# Side-chain changes in a minibinder against an SCP2 domain

The target is an SCP2 sterol-binding domain-containing protein from Parasphingorhabdus: MSEVADQIIASIKPHLIEDATIGGTIKVDMGDSGTIYFDGTSAPASITSADDPADATMVCSAETFAGIMKGEVDGIRAVMTGKLAVKGNMVLAGKLGNLFAKS

The starting binder has 75 residues: EEEEEEELEELIRILERRIEEARRIIEAYKRRIFDDDDDDDDDDDDDDRRRAAFSAAKVIYSFYKLLYIILRALL

Structure prediction before any mutation:
Amino acid sequence: MSEVADQIIASIKPHLIEDATIGGTIKVDMGDSGTIYFDGTSAPASITSADDPADATMVCSAETFAGIMKGEVDGIRAVMTGKLAVKGNMVLAGKLGNLFAKS
Amino acid sequence: EEEEEEELEELIRILERRIEEARRIIEAYKRRIFDDDDDDDDDDDDDDRRRAAFSAAKVIYSFYKLLYIILRALL
């Protein structure tokens, strides 16, 4: 199983807003790098490495991400064409950032 | 080790630009959605495509913020 996912979870937990909710669950599937599961139904949100069903699932390969970073792939187009796949509740997936404070 | 830190800093700067770009696109789409209350004659397909693009912009913005937080934590 991926220690990378556990390290990511530990790194992002301190940035959670204590009283923010999004009313659902979101899973981020990074392929071989593991899965991050956000339960935003109550505050503070729970972040685990569970590979359970979620209300929304975001799937992105490292190649797609690298292309988006380099400007070779438009990020919005990547979502709309399925290179950054969003399964389930896309509106909910768009709220993921609401769980985290701005730096 | 110095090379790793410089690559992370460069990635962080790129993400900062991408986050700001996505935010501006989201605001532009938000203005179109709220300002088009008169537009009932146009195709429903165009409105659906614009709402899908708005949702996609919010998704990628959230994804970039998550990655930004992760990369900053590595520094």

The site is largely nonpolar, combining target helix residues such as Ile12, Phe65, Ile76 and Met90 with strand residues such as Phe38 and Met58. The binder meets it mainly through helix 2. All structures and binding outcomes here are computed predictions, not measurements.

Each candidate is built from and compared with the parent, the best design so far, and only an improved candidate passes its changes on. Residues belong to the binder unless marked as the target's.

## Around target Phe65 and Ile68

Candidate 1 combines p.Arg18Tyr, p.Ala56Leu and p.Leu67Asp. Arg18 grazes target Ile68, Lys70 and Gly71, Ala56 meets target Val79, and Leu67 rests on target Phe65. These changes make the binder bind worse in prediction. No reliable pose emerges; a carboxylate beside an aromatic ring is one plausible cause.

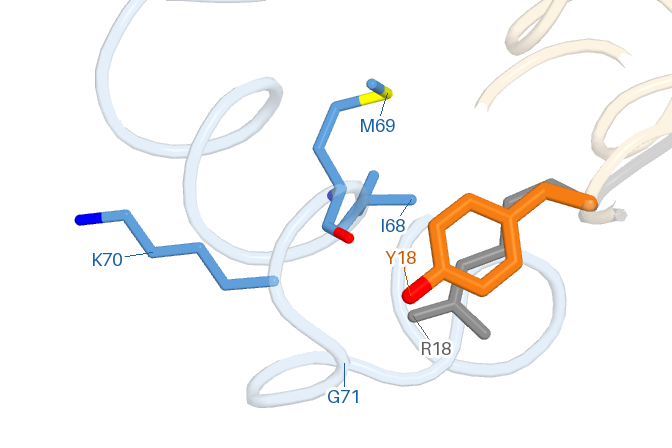
p.Arg18Tyr overlaid on the parent's pose, old side chain gray and new orange, with target Ile68, Lys70 and Gly71 in blue. In every panel, a dashed line is a polar contact in that particular model; the description keeps to bonds found in a majority of the models.

Candidate 2 carries p.Ile25Gln, p.Arg49Glu and p.Leu67Gln. Ile25 contacts target Ile76, Arg49 brushes target Met80, and Leu67 meets target Phe65. The entry is a predicted regression from the parent. Placement is uncertain, perhaps because greasy contacts turn polar.

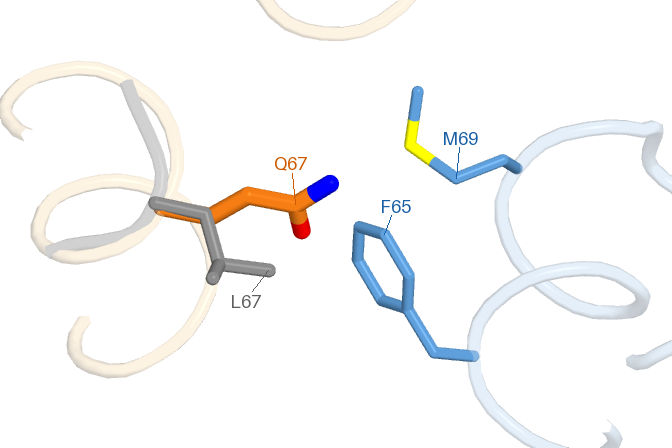
p.Leu67Gln overlaid on the parent's pose, near target Phe65 and Met69.

Candidate 3 makes p.Tyr64Trp, where tyrosine leans on target Ile68. The modelled complex binds about as tightly as the parent's, so tyrosine stays. Tryptophan keeps that contact, suggesting either ring serves here.

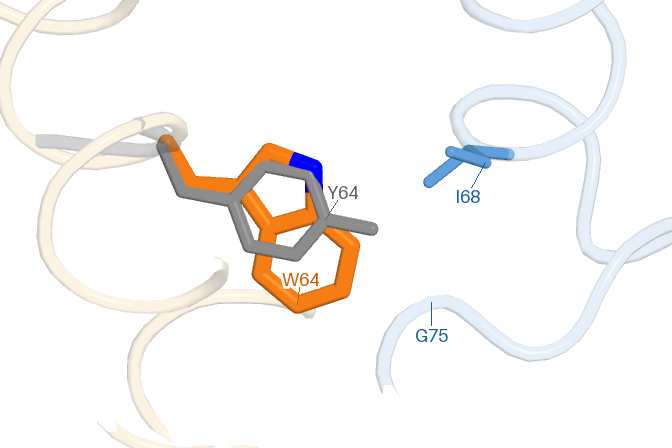
p.Tyr64Trp beside target Ile68 and Gly75.

Candidate 4 joins p.Ile60Val, p.Ser62Ala and p.Leu67Ile. Ile60 touches target Gly75, and Leu67 target Phe65; Ser62 meets target Leu96 and hydrogen-bonds to the backbone of target Gly94 and Gly97. The resulting binder is predicted to be tighter and becomes the parent.

In a shifted pose, Val60 adds target Ile76, Ala62 meets target Ala93, and Ile67 adds target Ile68 and Met69, while Leu15, Ile25 and Ala53 lose contacts. Better nonpolar packing may outweigh the lost hydrogen bonds, though no single change can be credited.

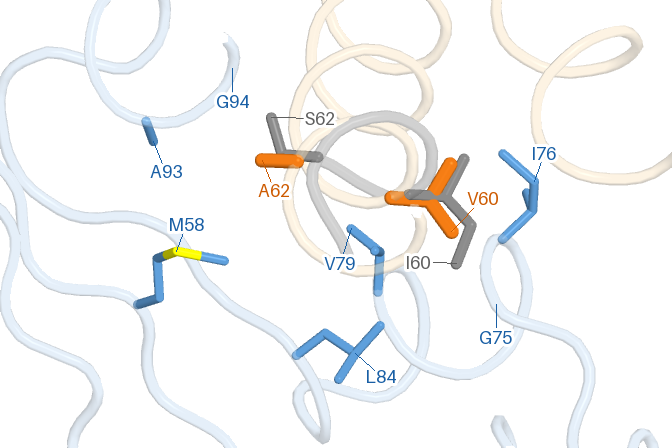
p.Ser62Ala and p.Ile60Val near target Gly75, Ile76 and Ala93, with the old binder overlaid on the new pose.

## The flanks at target Lys70 and Met90

Candidate 5 introduces p.Leu11Trp and p.Ala52Trp. Leu11 lies against target Lys70, and Ala52 has no steady partner. Predicted binding improves, and both changes carry forward. Trp11 keeps target Lys70, Trp52 reaches target Val79 and Met90, and in the shifted pose Arg18 hydrogen-bonds to the backbone of target Gly71. The broad rings probably bury more surface.

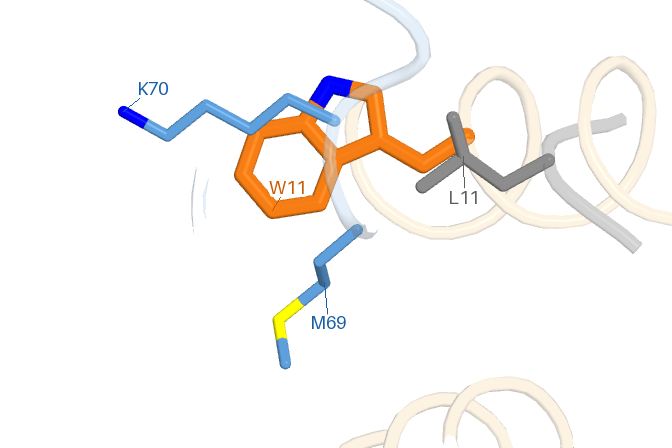
p.Leu11Trp beside target Met69 and Lys70.

Candidate 6 combines p.Trp52Val, p.Ser55Phe, p.Val60Thr and p.Leu71Trp. Trp52 and Ser55 share target Met90, Trp52 and Val60 share target Val79, and Leu71 touches target Met69. The set makes computed binding far worse. No dependable pose remains; losing the large ring or putting a hydroxyl into nonpolar packing could contribute.

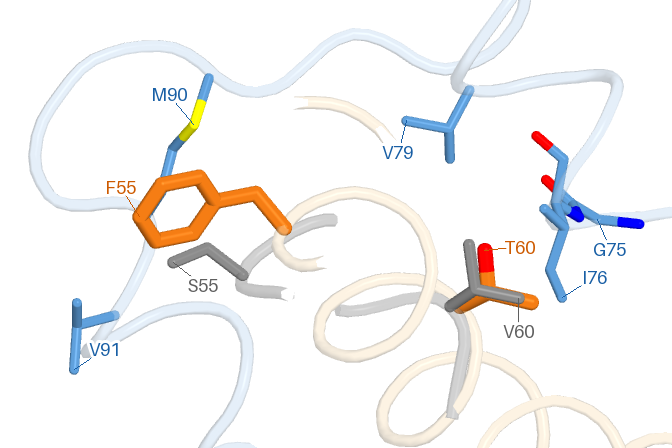
p.Val60Thr and p.Ser55Phe with target Ile76, Val79 and Met90.

## The nonpolar surface from target Leu84 to Phe100

Candidate 7 carries p.Lys58Met, p.Phe63His and p.Ile69Asn. Lys58 skims target Gly94; Phe63 sits among target Cys60, Phe65, Ile68 and Leu84; Ile69 meets target Ile12, His15 and Phe100. The complex is predicted to bind far less tightly. Its arrangement is unresolved, plausibly because polar groups are costly to bury here.

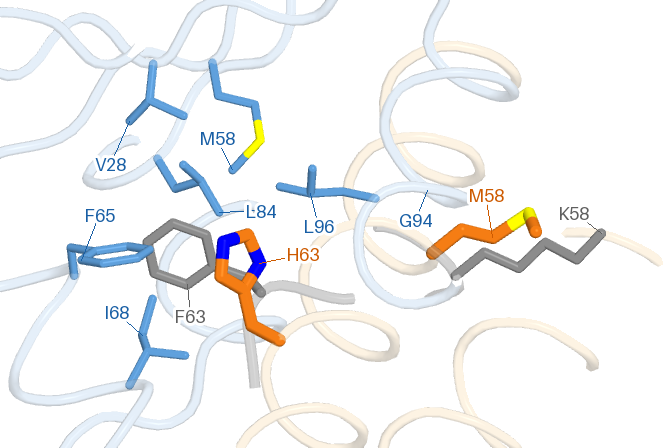
p.Phe63His and p.Lys58Met with target Phe65, Leu84 and Gly94.

Candidate 8 makes p.Arg18Lys, p.Lys65Gln, p.Leu66Gly and p.Leu71Ile. Arg18 bonds to the backbone of target Gly71 and Val73, Lys65 lacks a steady partner, Leu66 contacts target Ile12, Phe38 and Phe100, and Leu71 meets target Met69. The result is a far looser predicted binder with no settled placement. Glycine removes a packing side chain and may weaken the helix, while lysine may not reproduce arginine's hydrogen bonds.

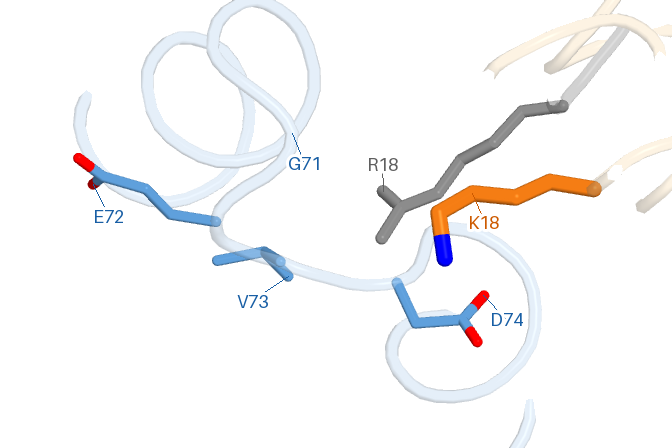
p.Arg18Lys beside target Gly71, Val73 and Asp74.

Candidate 9 pairs p.Phe63Asp with p.Leu66Phe, at residues whose partners include target Leu84 and Phe100 respectively. Modelled binding worsens sharply. The binder cannot be placed reliably; buried charge is a likely cause, and crowding at position 66 may add to it.

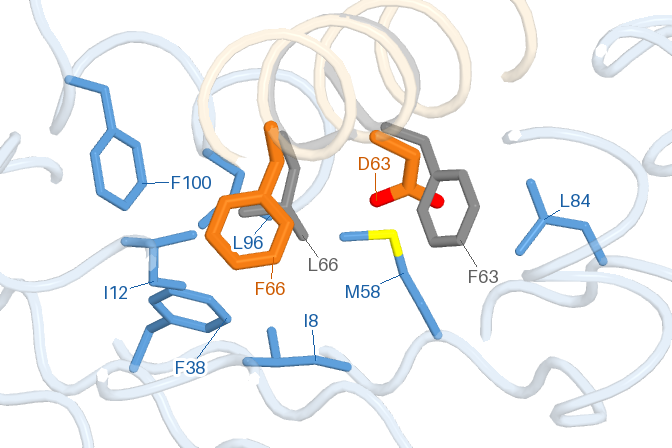
p.Phe63Asp and p.Leu66Phe overlaid on the parent's pose, near target Phe38, Leu84 and Phe100.

## Helix 2 between target Gly75 and Ala93

Candidate 10 brings p.Ser55Leu and p.Ala57Ile. Ser55 touches target Met90, while Ala57 makes no lasting contact. The pair makes the binder bind better in prediction and is kept. Leu55 spans target Met90 and Val91, Trp52 gains target Met80, and Ile57 still lacks a steady partner. Wider hydrophobic coverage is a reasonable explanation.

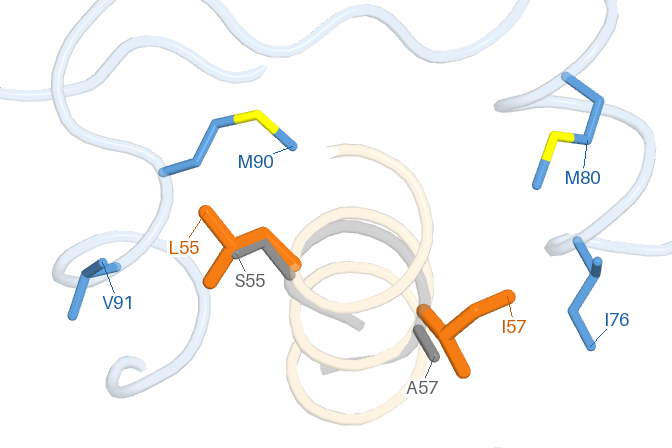
p.Ser55Leu and p.Ala57Ile with target Met80, Met90 and Val91.

Candidate 11 carries p.Trp11Phe and p.Tyr64Phe. Trp11 rests on target Lys70; Tyr64 contacts target Ile68 and now hydrogen-bonds to the backbone of target Gly75. The entry is a large predicted regression, without a trustworthy pose. The missing hydroxyl, the smaller ring at position 11, or both may be responsible.

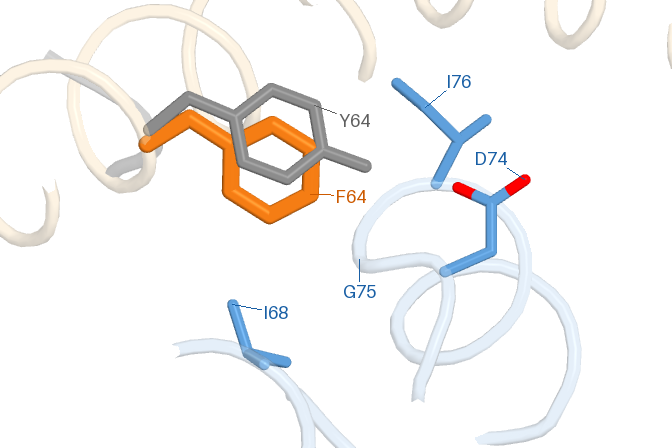
p.Tyr64Phe beside target Ile68 and Gly75.

Candidate 12 makes p.Val59Ala, where valine presses on target Met58, Val86 and Ala93. The modelled complex binds more tightly, and this becomes the parent. Ala59 retains target Val86 and Ala93, Ile14 gains target Gly71, and Ile57 gains target Met80. A smaller side chain may let the binder seat better, even though Glu21 now approaches the like charge of target Asp74.

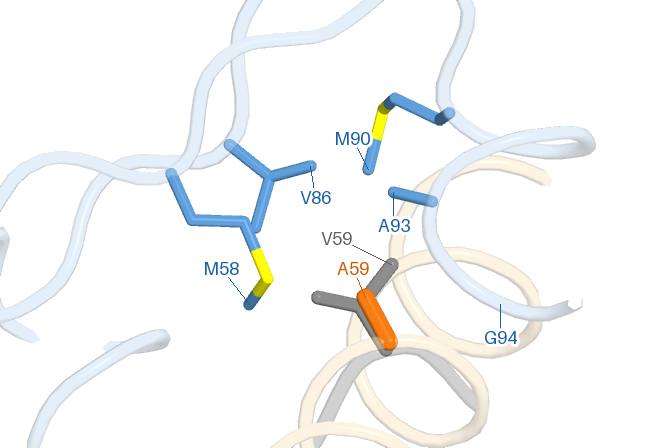
p.Val59Ala among target Met58, Val86 and Ala93.

Candidate 13 evaluates p.Tyr61His, at a residue without steady target contact. The resulting binder is predicted to be about as tight as the parent, which stays. Histidine also finds no partner, probably explaining the indifference.

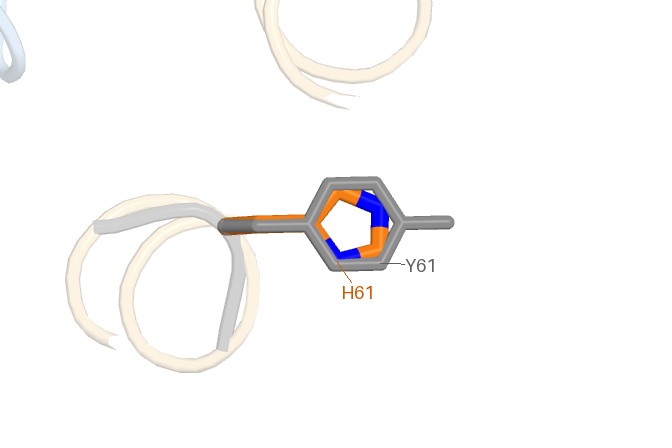
p.Tyr61His, with no target residue near enough to draw.

Candidate 14 combines p.Ile14Arg, p.Trp52Tyr and p.Tyr64Lys. Ile14 meets target Gly71, Trp52 covers target Met80 and Met90, and Tyr64 engages target Ile68 and Gly75. Predicted binding worsens greatly. No clear pose forms, perhaps because flexible charged groups replace packing residues.

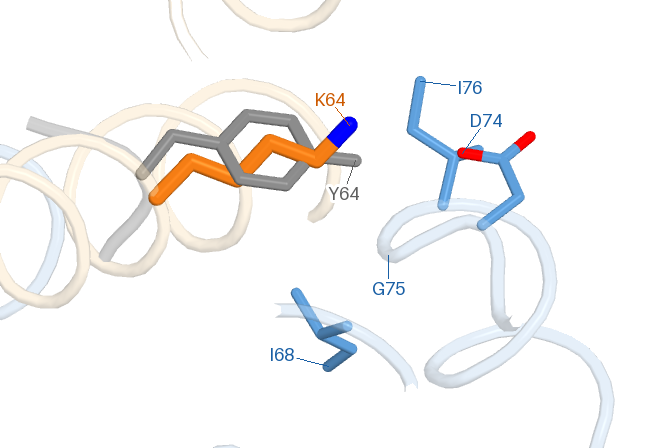
p.Tyr64Lys near target Ile68, Asp74 and Gly75.

Candidate 15 carries p.Ala53Ser, p.Leu55Phe, p.Ala56Ser and p.Ile57Tyr. Ala53 grazes target Met80, Leu55 covers target Met90 and Val91, Ala56 meets target Val79, and Ile57 spans target Ile76 and Met80. Together they make computed binding far worse. Phe55 loses target Val91, Tyr57 loses target Met80, and the serines make little contact. Aliphatic side chains seem to fit this stretch better.

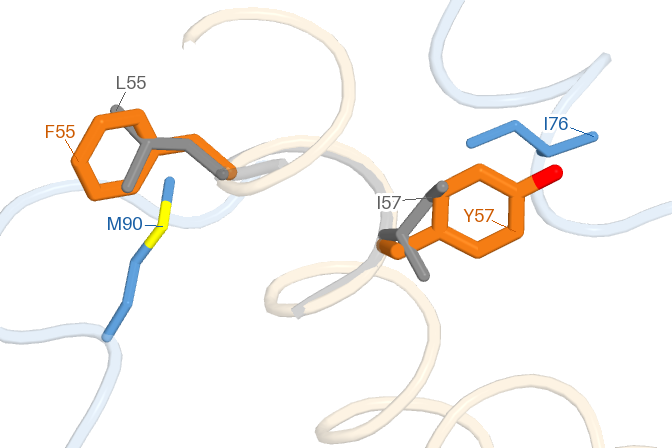
p.Leu55Phe and p.Ile57Tyr near target Ile76 and Met90, with the old binder overlaid on the new pose.

## Helix 2 from target Gly94 toward Ser11

Candidate 16 joins p.Ala62Ile, p.Phe63Asp and p.Leu66Lys. Ala62 touches target Gly94 and Leu96; Phe63 meets target Met58, Phe65, Ile68 and Leu84; Leu66 meets target Ile12, Phe38 and Phe100. The entry is a steep predicted regression. Placement is unreliable, as might follow from charges facing nonpolar surface.

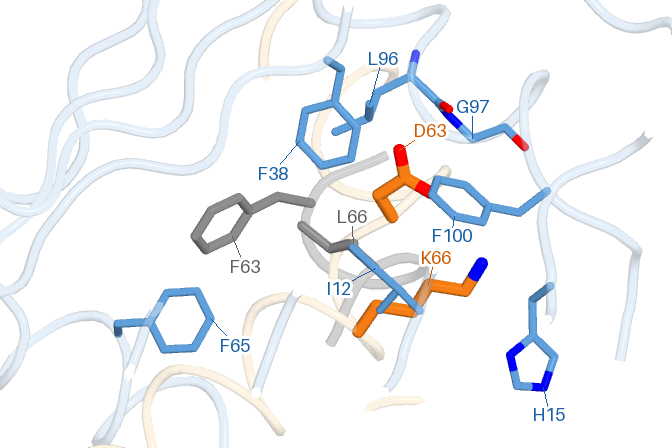
p.Phe63Asp and p.Leu66Lys overlaid on the parent's pose, near target Ile12, Phe65 and Phe100.

Candidate 17 pairs p.Leu55Met with p.Ala62Val. Leu55 contacts target Met90 and Val91, and Ala62 target Gly94 and Leu96. The complex is predicted to bind far less tightly. The pose shifts: Val62 meets target Met58, Ala93 and Gly94, Met55 loses target Val91, and Arg18 loses its backbone hydrogen bonds. Extra bulk at position 62 may lever the binder out of place.

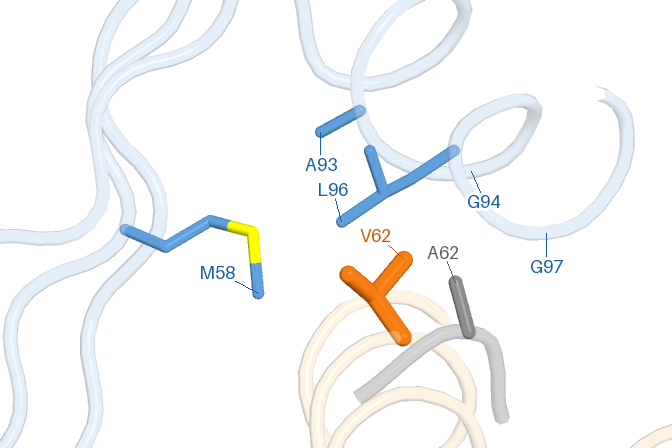
p.Ala62Val among target Met58, Ala93 and Gly94.

Candidate 18 evaluates p.Phe63Asp alone, replacing the ring that meets target Met58, Phe65, Ile68 and Leu84. The resulting binder is predicted to be far looser, with no credible pose. This change suffices by itself, probably by trading aromatic packing for an unpaired charge.

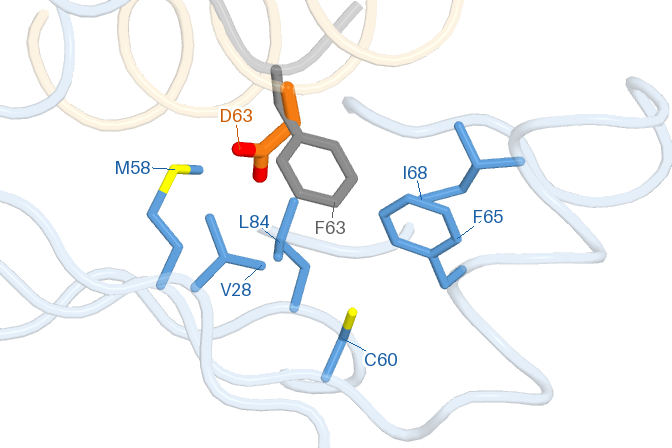
p.Phe63Asp overlaid on the parent's pose, among target Met58, Phe65 and Leu84.

Candidate 19 combines p.Glu1Ser, p.Tyr61His, p.Tyr68Arg and p.Ala73Thr. Glu1 and Tyr61 lack steady partners, Tyr68 touches target Ser103, and Ala73 touches target Ser11. Predicted binding improves, and the changes are kept. Thr73 hydrogen-bonds to the backbone of target Ser11, and Arg72 to that of target Ser103. Phe63 exchanges target Ile68 for target Val28, while Ser1, His61 and Arg68 hold no steady contact. The new hydrogen bonds may secure the helix end, though their contribution is not isolated.

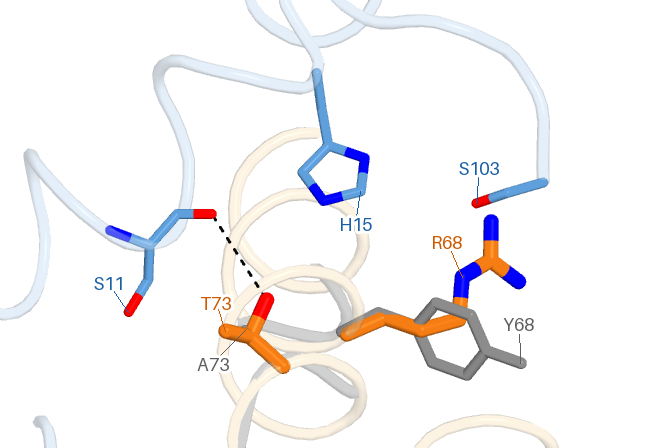
p.Ala73Thr and p.Tyr68Arg with target Ser11, His15 and Ser103.

## The whole interface

Candidate 19 is the best overall, with a confidently modelled interface and far better predicted binding than the start: SEEEEEELEEWIRILERRIEEARRIIEAYKRRIFDDDDDDDDDDDDDDRRRWAFLAIKAVHAFYKLIRIILRTLL

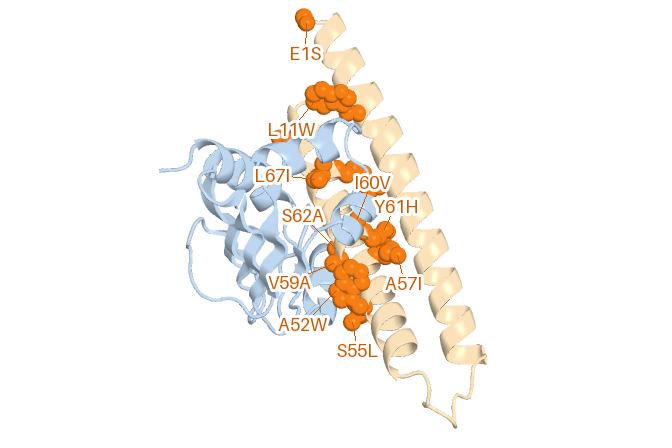
The final complex, target pale blue and binder pale orange, with side chains that differ from the start as orange spheres.

The predictions favor a continuous nonpolar face on helix 2, with aromatic Phe63 at its centre and aliphatic Val60, Leu66, Ile67, Ile69 and Ile70 around it. They favor alanine at positions 59 and 62, where the binder passes target Ala93 and Gly94, although only the benefit at 59 is isolated.

At the edges, they favor Trp52, Leu55 and Ile57 over the patch around target Met80 and Met90, and Trp11 against target Lys70. Polar groups suit places where target backbone is within reach, as with Arg18, Tyr64, Arg72 and Thr73.

The clearest thing to avoid is aspartate at position 63. Grouped changes also argue, less directly, against polar or charged residues at 60, 66, 67 and 69, added bulk at 62, phenylalanine at 55, and smaller replacements for either tryptophan.